Student: The target is the Actinomyces molybdopterin synthase sulfur carrier subunit: MSPTPPISIEVHYFAAAAEAAGRPQERLEVASGTTLAGLREALAGRGLEMATVVGVSTFLVNSLSTPSDSLTPLEEGDRVDVLPPFAGG

The starting antibody Fv is: VH: EVQLLESGPGLVKPSQTLSLTCTVSGGSISNRFYEWSWIRQHPGKGLEWIGYILGLVITIYNPSLKSRVAMSVDTSKNQFSLTLSSVTAADTAVYYCARFDTLDPGSQIWGQGTLVTVSS VL: DIQMTQSPSSLSASVGDRVTIACRASQSVDNDLNWYQQKPGKAPKLLIYAASSLNSGVPSRFSGSGSGTDFTLTISSVRPEDFATYFCQQDLGTPYTFGQGTKVDIK

Predicted structure:
Amino acid sequence: MSPTPPISIEVHYFAAAAEAAGRPQERLEVASGTTLAGLREALAGRGLEMATVVGVSTFLVNSLSTPSDSLTPLEEGDRVDVLPPFAGG
Amino acid sequence: EVQLLESGPGLVKPSQTLSLTCTVSGGSISNRFYEWSWIRQHPGKGLEWIGYILGLVITIYNPSLKSRVAMSVDTSKNQFSLTLSSVTAADTAVYYCARFDTLDPGSQIWGQGTLVTVSS
Amino acid sequence: DIQMTQSPSSLSASVGDRVTIACRASQSVDNDLNWYQQKPGKAPKLLIYAASSLNSGVPSRFSGSGSGTDFTLTISSVRPEDFATYFCQQDLGTPYTFGQGTKVDIK
Repeated sequence: MSPTPPISIEVHYFAAAAEAAGRPQERLEVASGTTLAGLREALAGRGLEMATVVGVSTFLVNSLSTPSDSLTPLEEGDRVDVLPPFAGG
Repeated sequence: EVQLLESGPGLVKPSQTLSLTCTVSGGSISNRFYEWSWIRQHPGKGLEWIGYILGLVITIYNPSLKSRVAMSVDTSKNQFSLTLSSVTAADTAVYYCARFDTLDPGSQIWGQGTLVTVSS
Repeated sequence: DIQMTQSPSSLSASVGDRVTIACRASQSVDNDLNWYQQKPGKAPKLLIYAASSLNSGVPSRFSGSGSGTDFTLTISSVRPEDFATYFCQQDLGTPYTFGQGTKVDIK
């Protein structure tokens, strides 16, 4: 009957991701059932700079390295870290 | 031609919940770059951004309203909606729905606006 | 929140006058600054985005300038259809915020 309420997650942005997001972290309400892949797509929708950064970033969900195309649903209170690559020397 | 039209009651009593729906015609609501937004304008005053749903996934509210506001989308009806609870006379305003495009800042579509009056 | 302050709140102009409206942000918004025109009973219409980019269909007498915290909308030679209220708005970050508006009246 009623749609499932959104979930609240924390997203932490590092290096170029923080620059693209304009902040080091934020709490977002996302649609229930959103996967990491879905979140990545949604973050890319915030603008070209974010789209570029998330396209090359590694993701942690609750401190565990997680494939950016993971279809496992996120849960209330999850922490997602967005880690863009660092240039190697 | 994409068009947005606000609908809902024009008069709401204090302490009740204001409910508005924006119907999108001439195009799909489903797009990851679209901010499906609500903006209101108090009588004789400036504009206040209420919030948006980005890509049908991320919802962000104005912190000044976040305890009272909820937004939702119904893809089967091509609509997005706003509720604002516990209204007072301060919530009297013209309410606009709008589509902003994060890849094309010049591409904005606004509804015509609907006046909601909060009065006994 | 980023506060947007416009000056003046109102002004009177004759057709052909140069009109300048200022907008100041409480912190840098880079070039993420939009200008809108609004006529009574109508939704706002986007004139300028990204501080200085003229939107499609907007007459070239409108221009925007500035970056960071200080921005200006200029109408080089005011026409009768330009008597309206003008708003600046930042979209660097949420909540998006608007200036209080500048009403441009016929003298």

How does it sit?

Tutor: All structures and binding outcomes here are predictions, with no measurements behind them. H: and L: mark the heavy and light chains, each numbered sequentially; target residues have no prefix.

In CDR-H2, H:V57 and H:T59 form backbone hydrogen bonds with A31 and E29, while H:I58 nestles against L28, A42 and L43. CDR-H1 and CDR-H3 gather around the helix end at G45, and H:R32 forms a salt bridge with E41.

Student: H:F33 touches G45, H:L54 touches G45 and R46, and H:L103 touches L48. Is H:F33Q/H:L54G/H:L103H a good or bad idea?

Tutor: Bad; predicted binding drops sharply. No reliable pose emerges. Losing three hydrophobic side chains probably strips away packing, though their effects can't be separated.

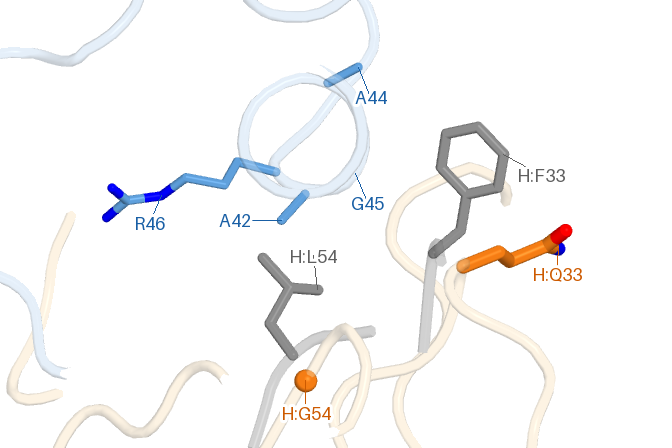
H:L54G/H:F33Q overlaid on the earlier pose near A42, G45 and R46, with old side chains gray, new ones orange and target residues blue. Dashes in these pictures mark polar contacts in a single prediction; the discussion ignores those that don't recur across predictions.

Student: H:Y52 in CDR-H2 only grazes R46. Up, down or flat after H:Y52V?

Tutor: Far down, in the prediction, and the pose is uncertain. The aromatic ring may support the binding loop in a way valine cannot.

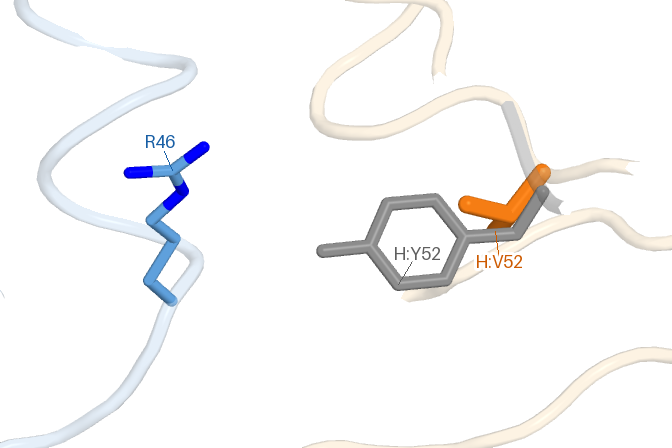
H:Y52V beside R46.

Student: H:P105 in CDR-H3 and L:D32 in CDR-L1 lack lasting target contacts. Is H:P105R/L:D32K worse than the best design so far?

Tutor: No, it is predicted to bind better, and both mutations stay. H:R105 makes no stable contact, while L:K32 brushes E49. Replacing negative charge with positive near a glutamate plausibly helps, but neither mutation is tested alone.

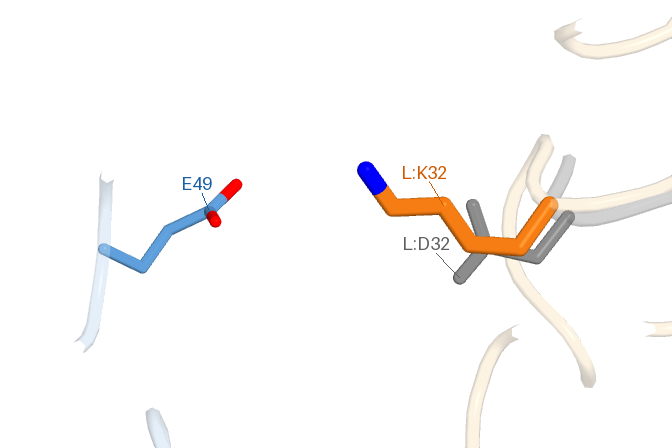
L:D32K beside E49.

Student: H:T59 bonds to E29 through its backbone. Does H:T59L weaken or strengthen binding?

Tutor: It strengthens predicted binding and is kept. Leucine retains the bond and packs against E29 and V30, probably covering this strand better than small, polar threonine. Elsewhere, H:L103 gains G47 and H:I60 loosens from L28.

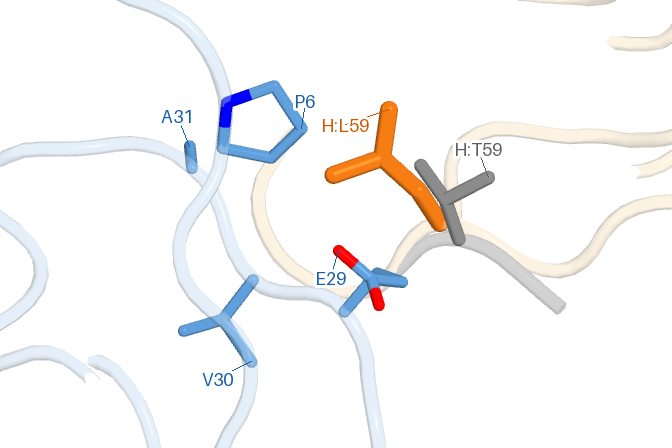
H:T59L with P6, E29, V30 and A31.

Student: H:E35 in CDR-H1 has no consistent target contact. Is H:E35Q a good idea?

Tutor: No, computed affinity drops. Glutamine makes no firm contact either, and H:L103 loses G47. Any effect of removing the charge seems indirect.

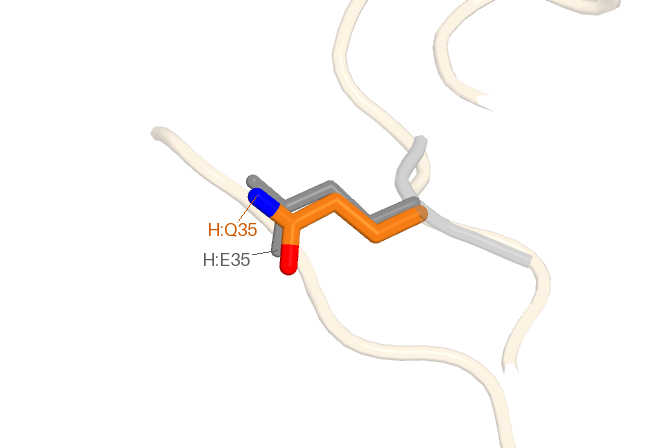
H:E35Q, with no target residue close enough to draw.

Student: H:L59 lies against E29 and V30. Up, down or flat with H:L59R?

Tutor: Predicted binding goes far down. Arginine keeps the backbone bond but trades V30 for A31, and H:V57 loses T34. It forms no salt bridge with E29, so it may sacrifice hydrophobic fit without compensation.

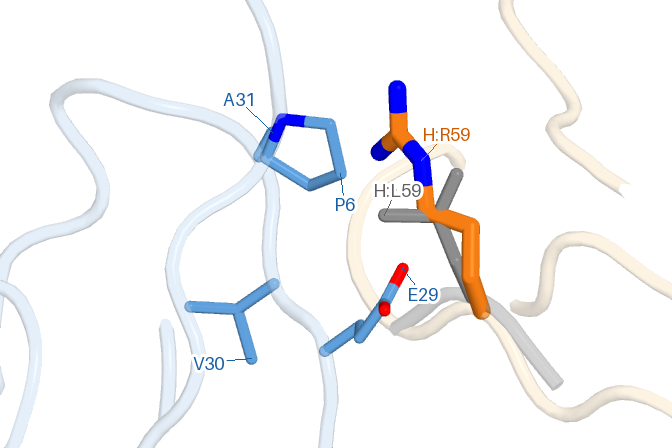
H:L59R with P6, E29, V30 and A31.

Student: H:V57 touches V30, T34 and A42, and H:L59 touches E29 and V30. Is H:V57L/H:L59F worse?

Tutor: Yes, it is modelled as worse. Both backbone bonds survive and phenylalanine adds P6 and A31, but H:L57 exchanges V30 and T34 for G38. The extra bulk may shift the loop's seating.

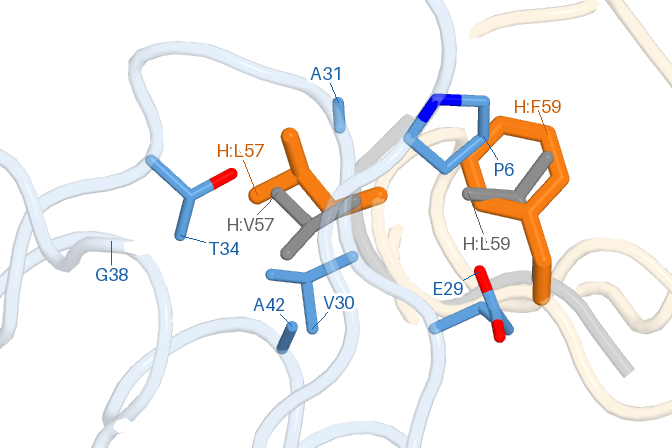
H:V57L/H:L59F with P6, E29, V30, T34, G38 and A42.

Student: H:L56 skims A31, H:L59 holds E29 and V30, and H:I60 skims L28 and R46. Does H:L56I/H:L59D/H:I60D weaken or strengthen binding?

Tutor: It greatly weakens predicted binding, leaving no dependable pose. Two aspartates near E29 could bring repulsion and cost packing, although this step isolates neither.

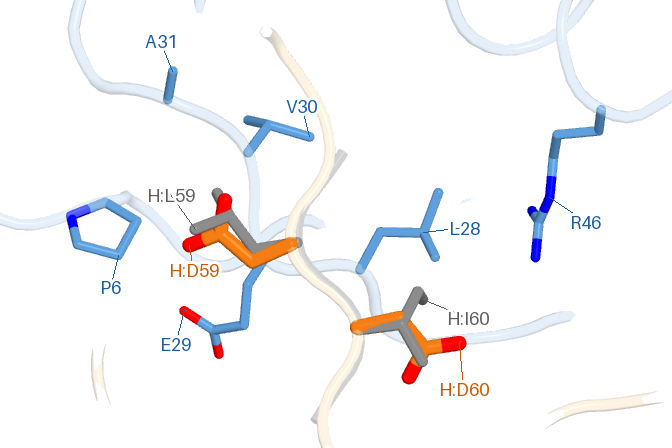
H:L59D/H:I60D overlaid on the earlier pose near L28, E29, V30 and R46.

Student: H:L54 meets G45 and R46, H:I58 meets L28, A42 and L43, and H:I60 makes only glancing contact. Good idea or bad: H:L54F/H:I58R/H:I60F?

Tutor: Bad; expected binding plunges, and the placement is unresolved. A charged arginine in the hydrophobic patch is a likely cause, but the rings could contribute.

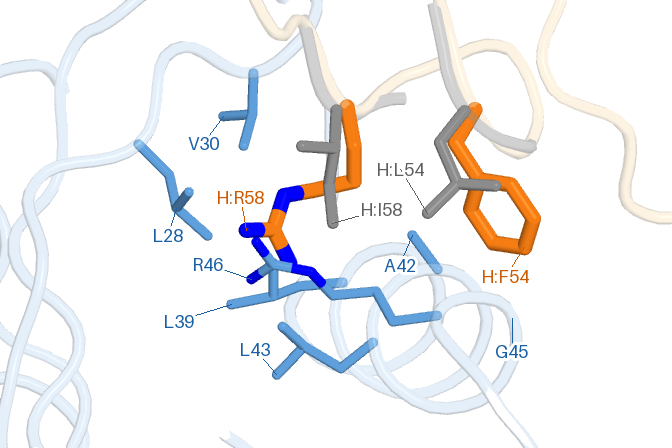
H:I58R/H:L54F overlaid on the earlier pose near L28, A42, L43 and R46.

Student: H:L103 in CDR-H3 rests on G47 and L48. Up, down or flat after H:L103W?

Tutor: Steeply down, by prediction. No convincing pose remains; tryptophan may be too large for this turn between helices.

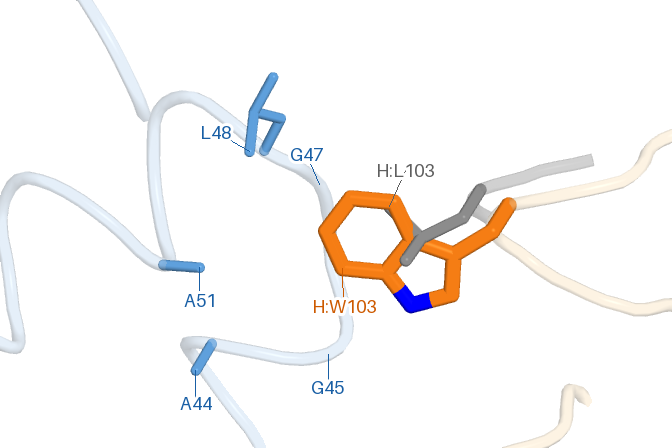
H:L103W near G45, G47, L48 and A51.

Student: H:L54F/H:L59I/H:I60Y changes the leucine on G45 and R46, the leucine on E29 and V30, and the isoleucine grazing L28 and R46. Is it worse?

Tutor: Yes, far worse in the model. H:F54 keeps its partners, H:I59 keeps the backbone bond but packs against A31 instead, and H:Y60 finds no lasting contact. H:I58 loses L43 and H:L103 loses L48, suggesting that the new shapes together unsettle the hydrophobic anchors.

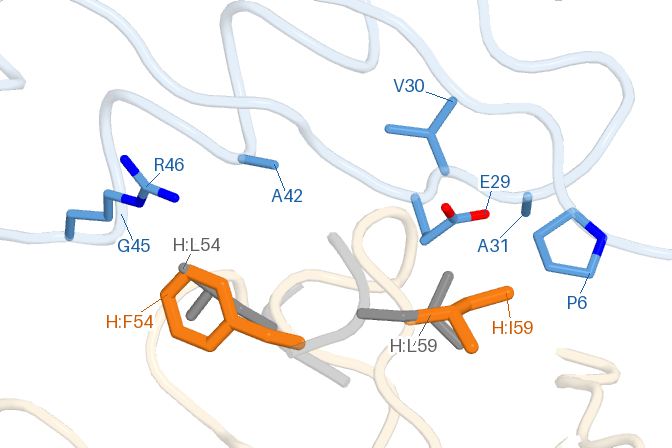
H:L59I/H:L54F with E29, V30, A31, G45 and R46.

Student: L:T94 in CDR-L3 has no regular target partner. Does L:T94H weaken or strengthen binding?

Tutor: It strengthens computed binding and carries forward. Histidine has no regular partner here either, so the contacts don't explain the gain.

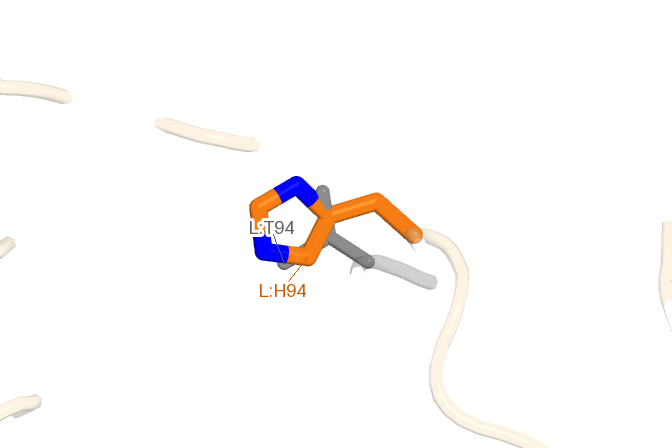
L:T94H, with no target residue close enough to draw.

Student: H:V57 sits against V30, T34 and A42. Is H:V57W a good or bad idea?

Tutor: Bad; predicted affinity falls a long way. Tryptophan keeps the backbone bond and touches A31, T34, G38 and A42, while framework H:K66 gains a salt bridge to E29. Despite these additions, the large ring may strain a site suited to valine.

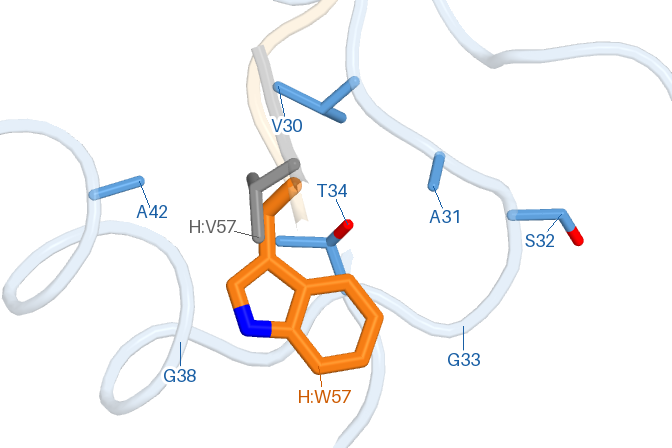
H:V57W with V30, A31, T34, G38 and A42.

Student: H:S107 in CDR-H3, and L:D91 and L:P95 in CDR-L3, make no sustained target contact. Up, down or flat with H:S107D/L:D91T/L:P95A?

Tutor: Up, as modelled, and all three stay. None engages the target, but H:F33 gains G47, L48 and A51, while H:L54 loses G45 and H:V57 loses V30 and A42. Together they may reseat the loops.

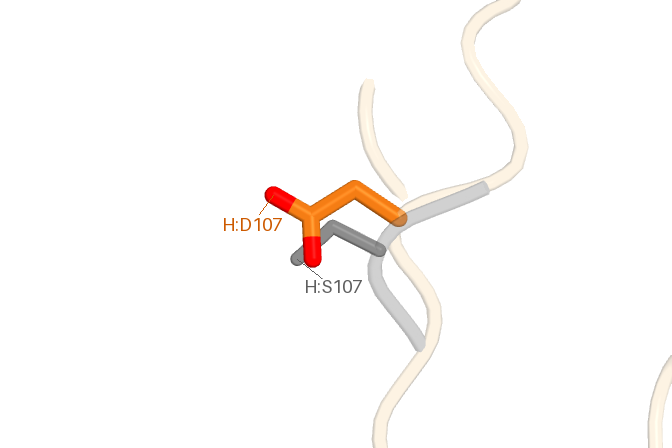
H:S107D, with no target residue close enough to draw.

Student: H:F33 now covers G45, G47, L48 and A51, and H:V57 touches T34 and bonds to A31. Is H:F33W/H:V57L worse than the best design so far?

Tutor: Yes, predicted binding is much worse. H:W33 misses A51, H:L57 trades T34 for G38 and A42, and H:R32 loses A44 and G45, though L:H94 gains a hydrogen bond to E26. The larger pair probably fits the helix less well.

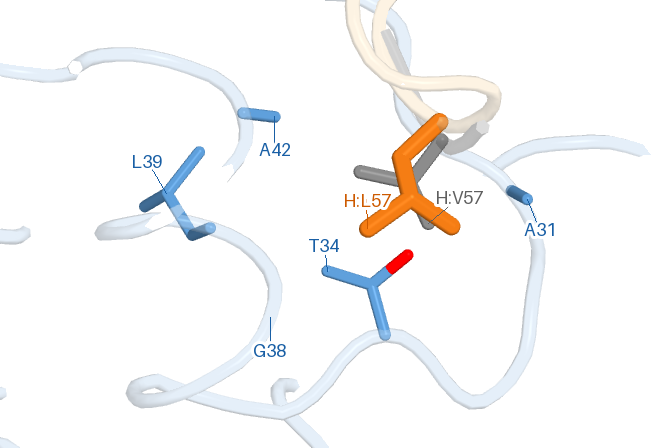
H:V57L with A31, T34, G38 and A42.

Student: H:E35 still lacks a target partner, H:G55 in CDR-H2 grazes A42, and L:H94 now hydrogen-bonds to R23. Does H:E35Q/H:G55S/L:H94Q weaken or strengthen binding?

Tutor: It weakens expected binding severely. H:Q35 stays unengaged, H:S55 presses on A42, and L:Q94 bonds to E26 instead. H:F33 loses A51 and H:I58 loses L39. H:E35Q is unfavorable alone; crowding by serine or the lost R23 bond may add to that.

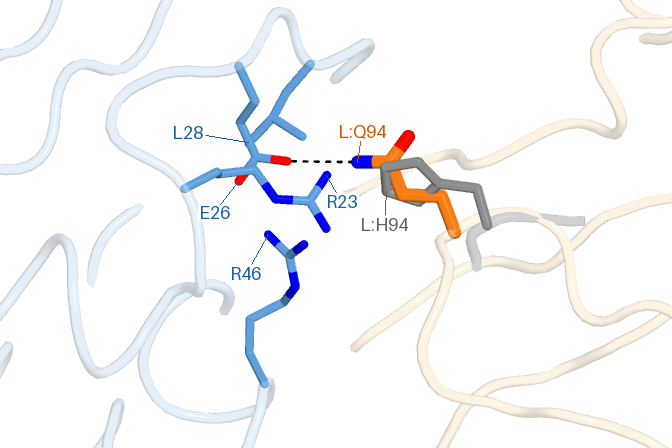
L:H94Q with R23, E26, L28 and R46.

Student: What about H:F33L, replacing the ring on G45, G47, L48 and A51: good idea or bad?

Tutor: Bad; modelled binding drops sharply. Leucine holds none of those contacts, and H:R32 loses A44 and G45. Hydrophobicity alone seems insufficient without phenylalanine's reach and flat shape.

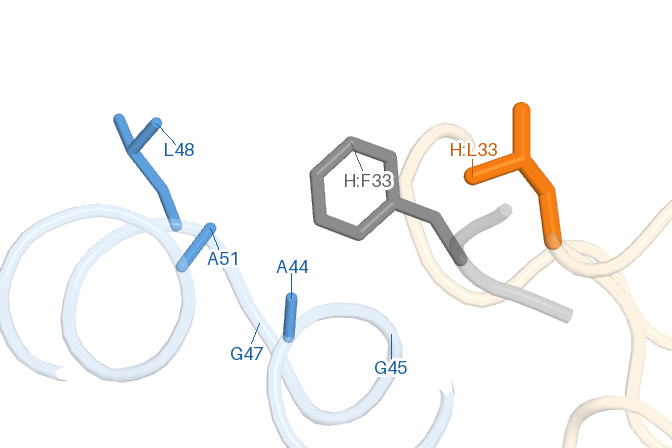
H:F33L near G45, G47, L48 and A51.

Student: L:T91 has no firm target contact, and L:H94 bonds to R23. Up, down or flat after L:T91D/L:H94T restores the starting residues?

Tutor: Down, in the prediction. L:D91 stays unengaged, L:T94 merely brushes R23, and H:F33 loses G47, L48 and A51. CDR-L3 may therefore help position the heavy chain, though the two effects aren't separated.

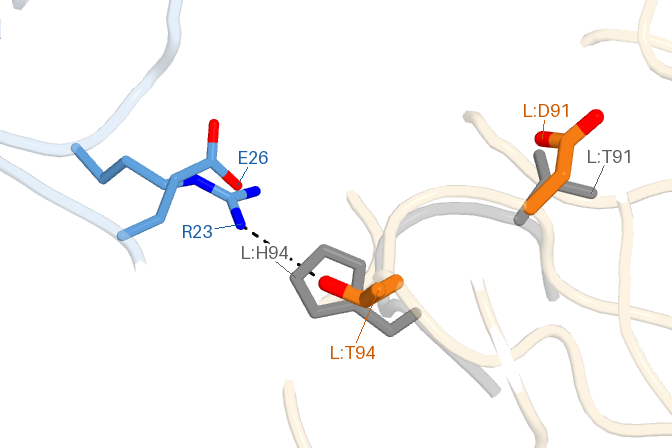
L:H94T/L:T91D with R23 and E26.

Student: Which design comes out best overall?

Tutor: The one carrying H:T59L/H:P105R/H:S107D/L:D32K/L:D91T/L:T94H/L:P95A. It has a confidently modelled interface and is predicted to bind far better than the start: VH: EVQLLESGPGLVKPSQTLSLTCTVSGGSISNRFYEWSWIRQHPGKGLEWIGYILGLVILIYNPSLKSRVAMSVDTSKNQFSLTLSSVTAADTAVYYCARFDTLDRGDQIWGQGTLVTVSS VL: DIQMTQSPSSLSASVGDRVTIACRASQSVDNKLNWYQQKPGKAPKLLIYAASSLNSGVPSRFSGSGSGTDFTLTISSVRPEDFATYFCQQTLGHAYTFGQGTKVDIK

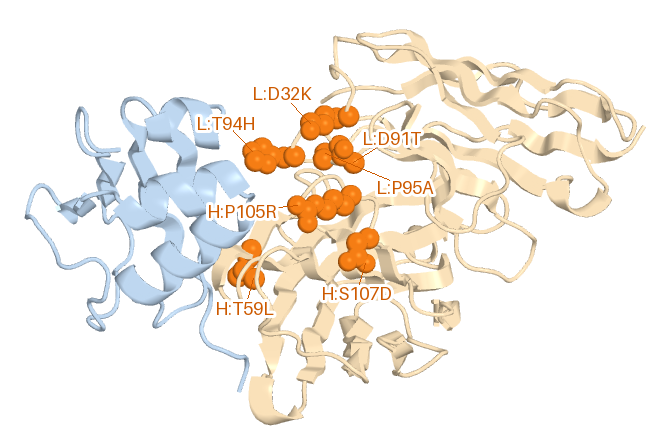
The final complex, with the target pale blue, the binder pale orange and side chains that differ from the start as orange spheres.

Student: So what does this target want from a binder?

Tutor: The predictions favor closely fitted hydrophobic side chains. In CDR-H2, compact H:V57 and nonpolar H:L59 make backbone bonds to A31 and E29, H:I58 covers L28, L39, A42 and L43, and H:L54 leans on R46. Around the helix end, they favor the H:F33 ring, medium-sized H:L103 and the hydrogen bond from H:T102 to the G45 backbone.

Polar contacts complete the site: H:R32 with E41, H:K66 with E29, and L:H94 with R23. Residues with little direct contact matter too, so the predictions support keeping H:Y52, H:E35 and the accepted loop mutations. They argue against extra bulk at H:57 or H:103, charge at H:59 and probably H:58, and replacing H:F33, even when a variant gains contacts elsewhere.